The site on the LuxR C-terminal-related transcriptional regulator from Leptothrix ochracea posed a problem of mixed chemistry. Its helices presented leucine, phenylalanine, methionine and isoleucine among polar and charged groups, so a binder had to cover a greasy surface while accommodating neighbors that would otherwise hydrogen bond to water.

Target sequence: MEILMVDDHVLFRDGLALMMTQCFPHVVLREAASLSSAIKQLRRPPAVEMVLLDLGLSDSSGLDSIDRLRKIAPDVTLIVLSGDDRPETVVASIERGAAGFIPKTARSGVIETGLRTVIEGGVYIPRAAVQLVRGVAPGEGKGWAEVGLSQRQIEVLYGLSAGDATKTIARHMNVAESTIKTHLVGIYRKLGVTSRTEAVLAAARYGLLDNLLSTQRHP

Starting minibinder, 88 residues: EEEEEEEEGEEDDEEGEEEIERLLEKLARLRKRIREVEESDEDEEEKRRKKRKLYHTFFDYIQVGEELGMEEEVLKEVKRFKKIVKRR

This is the structural model for those sequences.
Amino acid sequence: MEILMVDDHVLFRDGLALMMTQCFPHVVLREAASLSSAIKQLRRPPAVEMVLLDLGLSDSSGLDSIDRLRKIAPDVTLIVLSGDDRPETVVASIERGAAGFIPKTARSGVIETGLRTVIEGGVYIPRAAVQLVRGVAPGEGKGWAEVGLSQRQIEVLYGLSAGDATKTIARHMNVAESTIKTHLVGIYRKLGVTSRTEAVLAAARYGLLDNLLSTQRHP
Amino acid sequence: EEEEEEEEGEEDDEEGEEEIERLLEKLARLRKRIREVEESDEDEEEKRRKKRKLYHTFFDYIQVGEELGMEEEVLKEVKRFKKIVKRR
């Protein structure tokens, strides 16, 4: 698996790279110190599957770096690694297409867990961001009933909100993983979203899953 | 109370110097432990398991060094750790 780390902070980048080499032996790490360098690398084979993006790059401003990468490489899994972990920044990152958000100030165990969750197809969002959108539902109060999710689709969302990978959800539900993927397509259409991470946030906005606060992985 | 007076004046200076010294000592011990694991007779899976824990601790110490404003000193240690690690 090819992962591109984009961070101009030499100490953090070198330290994280050394740790990741030990935690993820099947990952090939590539490094870029700027957004422009990252874009050049995304065009070179072998294809990059995941980008770890720092929002504080000197040649881009915050959330704009997400938009620029999404335009160039829309199929790459983008995880934001940022020191600006305010809940508003997390939500905005995900709404722009980030698949996950990990605070740069997190301890190494949290960083490993977050990366592993997303690599395995789960959802990793800091709890404060889920809390921010929860209970700030639109003035409607009942949008959930009009969404029309089936019981099986609600079960899938529950698993995602708990940090479970699609394979784990399939095992718990006694179905093939392809069945979970079919449920996800239906969920996206009904919620008006395009990713599993957005689906978890949408569920939180509607107040659907009181347990959405369990956004960290719990084995 | 005499402890309070002595610690007020010297504690600020000594606390900062002690934090820096402790961190550098921890990094040096960690580097030595990693080298010992690399040179041991254990199989590769056991070495990887031990190194994984050691490099988690290494990263957390780097974060502390950054918080203390010791970027240059910690970077020197990171360069020494890079010499130990053969990347794949």

All structures here were models of the target with its binder, and all binding outcomes were predictions drawn from them, with nothing measured. The binder used its second helix (including R52, H56, F59 and D60) and its third (including E71, V74, L75 and K82) to meet the target. Each variant was built on and compared with the template, the best design up to that point.

The first variant combined F to V at position 59, V to Y at 74 and L to R at 75. Predicted affinity went sharply down. The complex could not be modeled reliably, so the new contacts were unknown. In the template, binder F59 lay among target F12, G15, L16, M19, S108 and I111, while V74 and L75 covered target L11. Shrinking the ring and placing bulk and charge beside L11 could each have hurt.

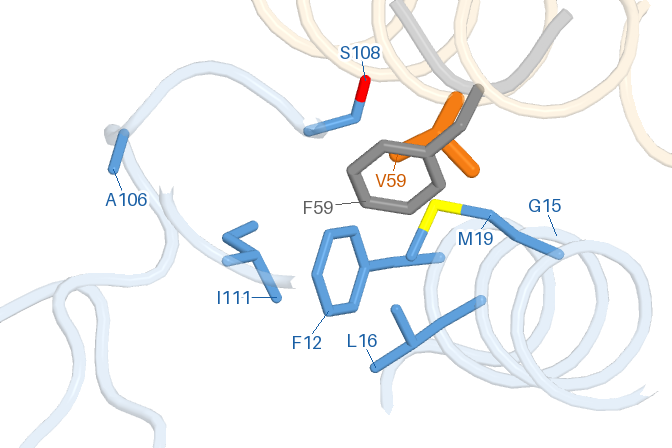
F to V at binder position 59 near target F12, G15, L16, M19, S108 and I111, with the old side chain gray, the new one orange and target residues blue. The close-ups each come from a single predicted structure, whose polar contacts are dashed; the text goes by what most predictions agree on, which may be fewer bonds.

What H to N at position 56 did to predicted binding was reduce it. Binder H56 had rested against target M19, C23, S108 and E112. Asparagine kept M19, S108, the backbone hydrogen bond to S108 and a hydrogen bond to E112, but lost the packing against C23 and E112 and the other bond to S108. A small polar amide probably filled this partly nonpolar spot less well.

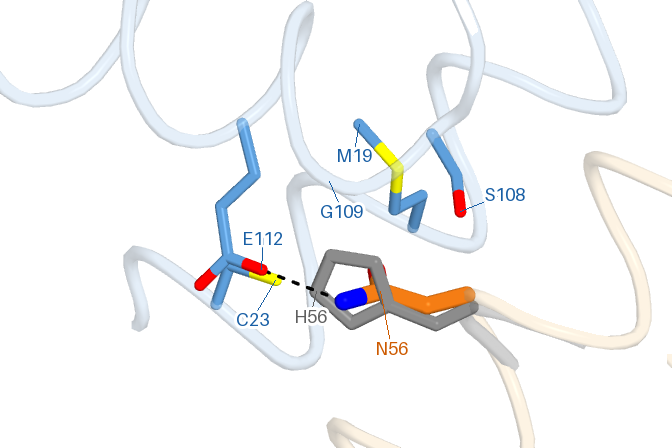
H to N at binder position 56, with target M19, C23, S108 and E112.

With F to Y at position 59, the binder was expected to hold the target about as tightly as before. Tyrosine touched the same target residues as phenylalanine. The pocket apparently tolerated the hydroxyl without rewarding it, and the template kept F59.

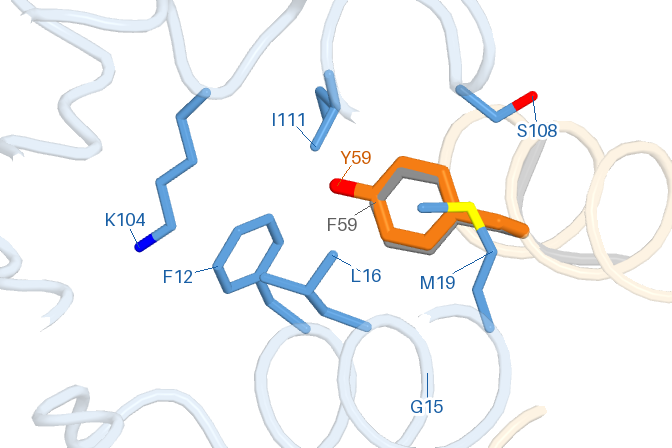
F to Y at binder position 59, with target F12, G15, L16, M19, S108 and I111.

The next variant carried F to V at position 59, V to K at 74 and R to T at 87. The computed consequence was greatly weakened binding. Valine still reached target G15, M19 and S108 but fell short of F12, L16 and I111, and lysine gave up the contact with target L11. Position 87 had no lasting contact in either form. Lost hydrophobic burial was the likely cause, though it could not be divided between positions 59 and 74.

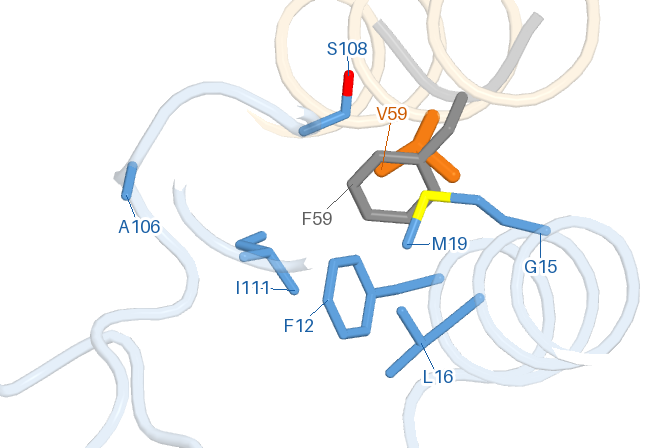
F to V at binder position 59, with target F12, G15, L16, M19, S108 and I111.

For F to H at position 59, V to Y at 78 and V to L at 85, modeled affinity fell steeply. No dependable binding geometry emerged. Histidine offered a smaller, more polar ring to the greasy pocket. The other substitutions enlarged binder V78, which had grazed target L11, D14 and L18, and V85, which had leaned on L18, so crowding was also possible.

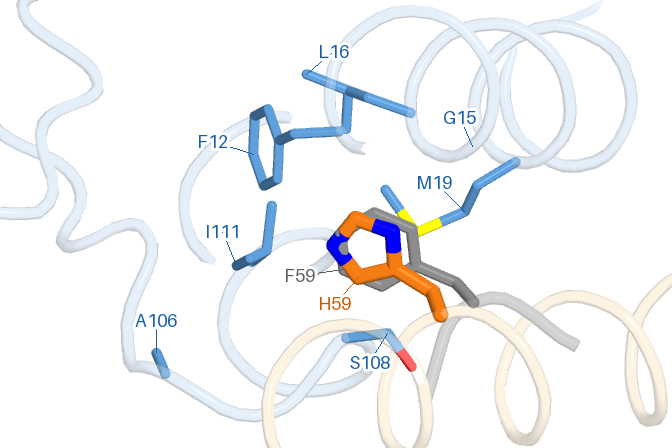
F to H at binder position 59, with target F12, G15, L16, M19, S108 and I111.

The effect of R to Y at position 52, H to F at 56 and Q to E at 63 was to reduce predicted binding severely. The binder's placement was too uncertain to read contacts from. Tyrosine could not reproduce the salt bridge from binder R52 to target E112, and phenylalanine lacked the hydrogen-bonding groups of H56 and may have been too bulky. Glutamate put a charge where Q63 had bonded to the backbone of target K104. None could be singled out.

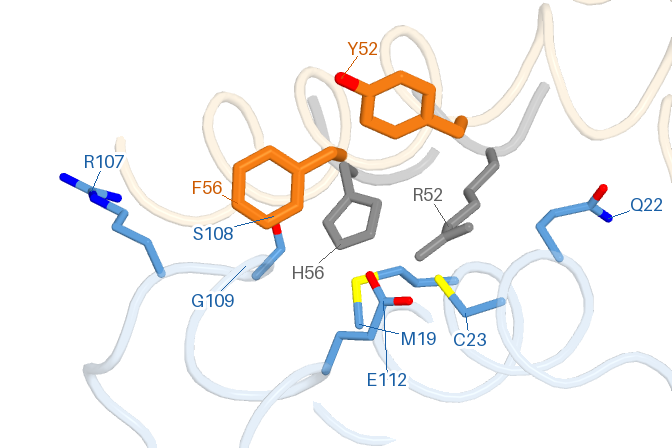
H to F at binder position 56 and R to Y at 52, laid onto the template's pose, with target M19, Q22, C23, S108 and E112.

Put simply, R to H at position 52 left the modeled grip about as it was. Arginine had touched target C23 and paired with E112, but also sat near the like charge of target R116. Histidine kept C23 and met E112 through packing and a hydrogen bond. Losing an attraction and a repulsion together may have evened out. The template retained R52.

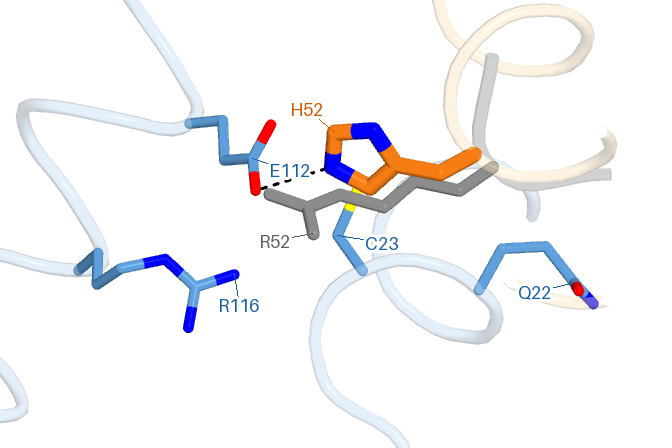
R to H at binder position 52, with target C23, E112 and R116.

H to L at position 56, Q to M at 63 and R to Q at 88 came next, and the predicted consequence was strengthened binding. Leucine lay against target M19, S108 and E112, keeping the backbone hydrogen bond to S108 while giving up histidine's side-chain bonds. Methionine traded the bond to the target K104 backbone for contact with F12. Binder Q88 bonded to target Q22, which arginine had not engaged. More nonpolar coverage plausibly helped, and leucine may have suited position 56 better than asparagine had, but no substitution was isolated. This variant became the template.

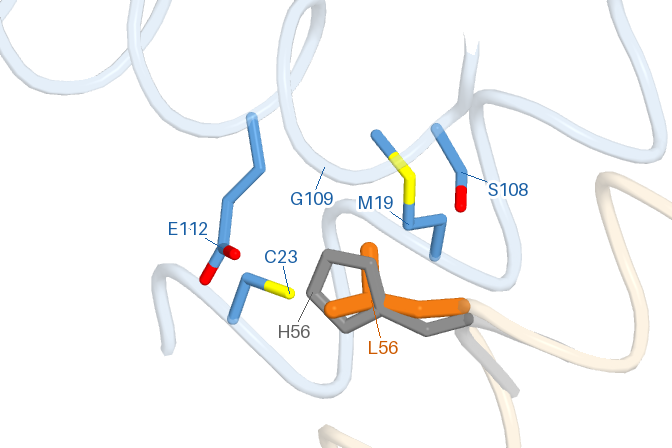
H to L at binder position 56, with target M19, C23, S108 and E112.

With E to S at position 66, computed affinity went up. Binder E66 had hydrogen bonded to target H9 and pressed against H9 and L11, whereas serine only brushed them. Meanwhile binder E71 recovered a hydrogen bond to H9 that it had made in the starting design. The two glutamates may have competed for one histidine, and removing one would also have taken a charge away from nonpolar L11. S66 was carried forward in the new template.

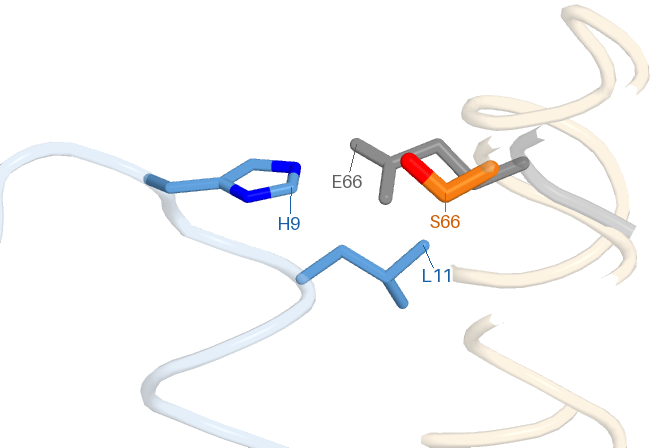
E to S at binder position 66, with target H9 and L11.

What E to R at position 17, I to F at 20 and V to A at 78 did to modeled binding was lower it. Positions 17 and 20, on the binder's first helix, stayed clear of the target before and after. Alanine at 78 still skimmed target L11 and L18 but no longer D14, and binder I62 lost contact with target G15. Position 78 was the nearest suspect, although effects on the binder's fold could not be excluded.

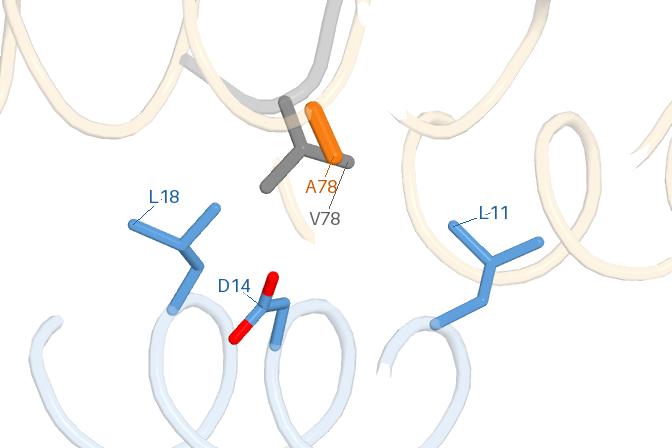
V to A at binder position 78, with target L11, D14 and L18.

On its own, V to A at position 78 made the binder stick less tightly in the prediction. Alanine remained marginally in touch with target D14 and L18 but not L11. Binder I62 again lost G15, and E71 lost its bond to H9. This substitution was thus enough to do harm. Despite its light contacts, valine seemed to support the packing around it.

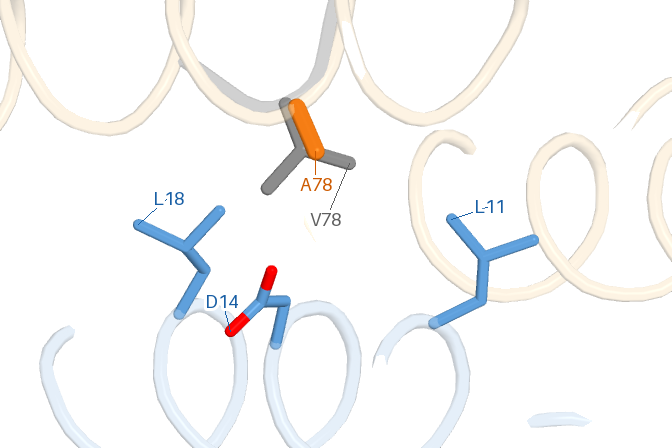
V to A at binder position 78, with target L11, D14 and L18.

Y to H at position 55, D to P at 60 and E to Q at 71 had the predicted consequence of much weaker binding. Modeling gave no trustworthy arrangement. In the template, binder Y55 met target Q22, D60 bonded to both the backbone and side chain of S108, and E71 bonded to H9. Proline could not make aspartate's bonds and tends to disrupt helices, making it a plausible but unproven cause.

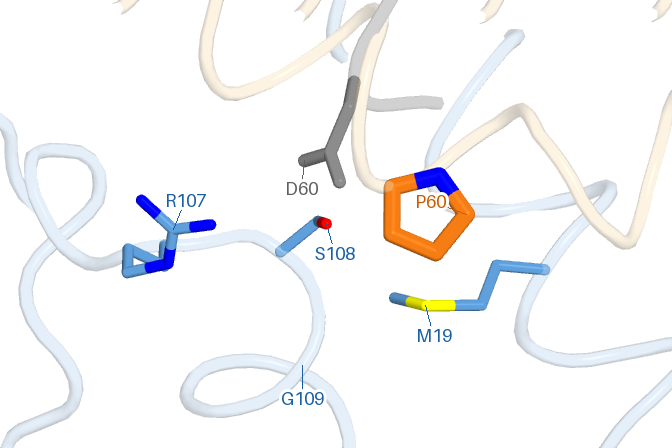
D to P at binder position 60, with target M19, R107 and S108.

For K to T at position 51, predicted affinity was down. Lysine had only glanced off target Q22, while threonine hydrogen bonded to it and binder R48 gained contact there too. However, binder F59 lost target M19 and I62 lost G15. The gains at the rim may have come with a shift that loosened the hydrophobic center.

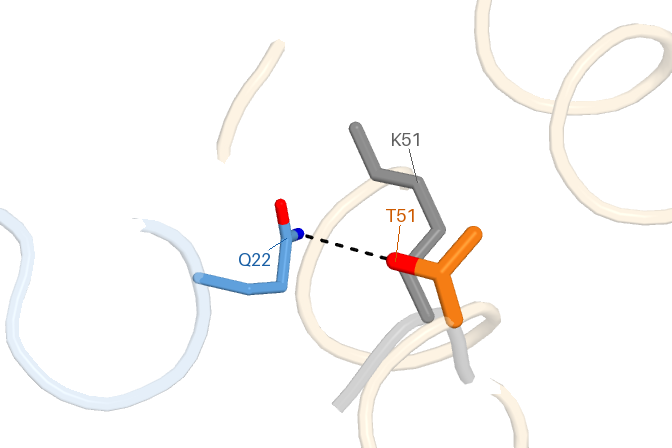
K to T at binder position 51, with target Q22.

Together, E to Q at position 71, L to F at 75 and Q to H at 88 reduced computed binding. Glutamine lost the hydrogen bond to target H9 and nearly all contact with L11. Phenylalanine met target V10 and L11 just as leucine had, and histidine dropped a faint contact with Q22. The loss at H9 was the clearest change, though its share was not separately tested.

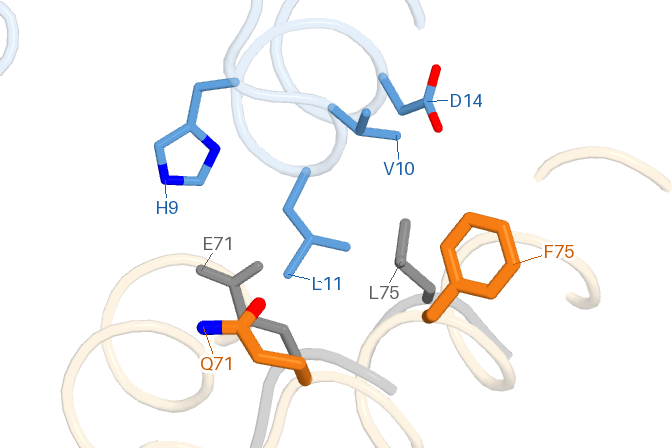
L to F at binder position 75 and E to Q at 71, with target H9, V10 and L11.

With F to N at position 59, E to D at 71 and V to L at 78, the binder was predicted to hold far less tightly. Its position on the target could not be established. Asparagine was a small, polar replacement for the buried ring, aspartate had less reach toward target H9, and leucine added bulk near L11 and L18. Any of these might have contributed.

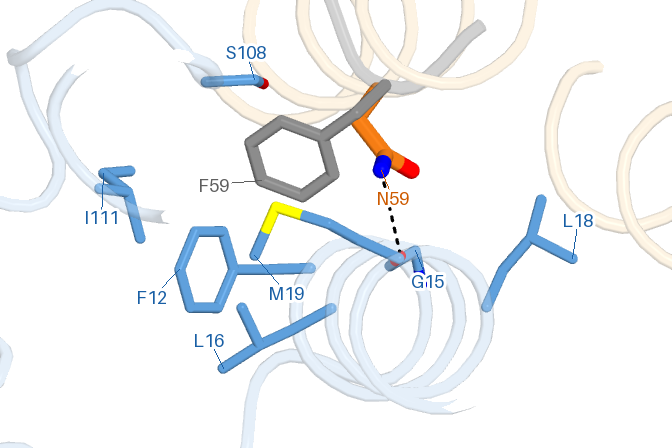
F to N at binder position 59, with target F12, G15, L16, M19, S108 and I111.

The expected consequence of K to E at position 51, R to E at 52 and D to N at 60 was weakened binding. Binder E51 left target Q22, and E52 kept C23 but lost the salt bridge to E112, now a like charge. N60 lost both hydrogen bonds to target S108, and the backbone bond from binder L56 went too. New contacts from binder M63 to target I111 and V85 to Q22 apparently did not compensate.

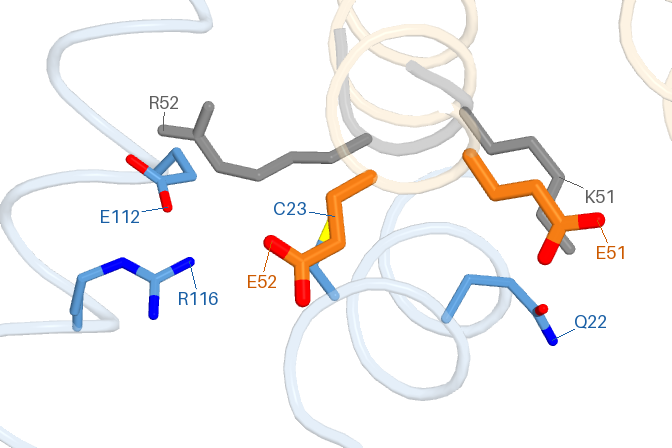
R to E at binder position 52 and K to E at 51, with target Q22, C23, E112 and R116.

The best design overall carried H to L at position 56, Q to M at 63, E to S at 66 and R to Q at 88. Its predicted binding was far better than the starting design's, and its interface was modeled with confidence.

Final sequence: EEEEEEEEGEEDDEEGEEEIERLLEKLARLRKRIREVEESDEDEEEKRRKKRKLYLTFFDYIMVGSELGMEEEVLKEVKRFKKIVKRQ

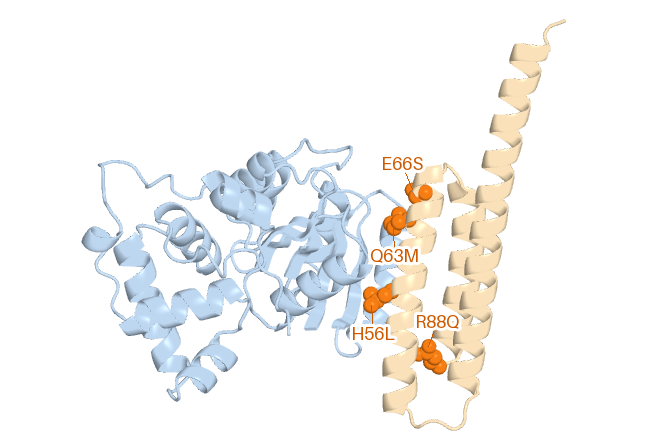
The whole final complex, with the target pale blue, the binder pale orange and side chains that differ from the start as orange spheres.

The predictions favored a large aromatic side chain, F or Y, at binder position 59, in the pocket lined by target F12, L16, M19 and I111. Beside it they favored flexible nonpolar residues, L56 against target M19 and M63 against F12, though these were only tested together, along with Q88. Binder I62, V74 and L75 covered target L11, F58 and V85 covered L18, and valine did better than alanine at 78.

At the rim, the favored design paired binder D60 with target S108, E71 with H9 and K82 with D14, and had a small, neutral residue at 66. Either R or H served at 52, facing target E112. The predictions argued against N at 56, T at 51 and A at 78 individually. On evidence from combined substitutions, they also discouraged small or strongly polar residues at 59, positive charges at 74 and 75, proline at 60, and giving up the acidic groups at 60 and 71.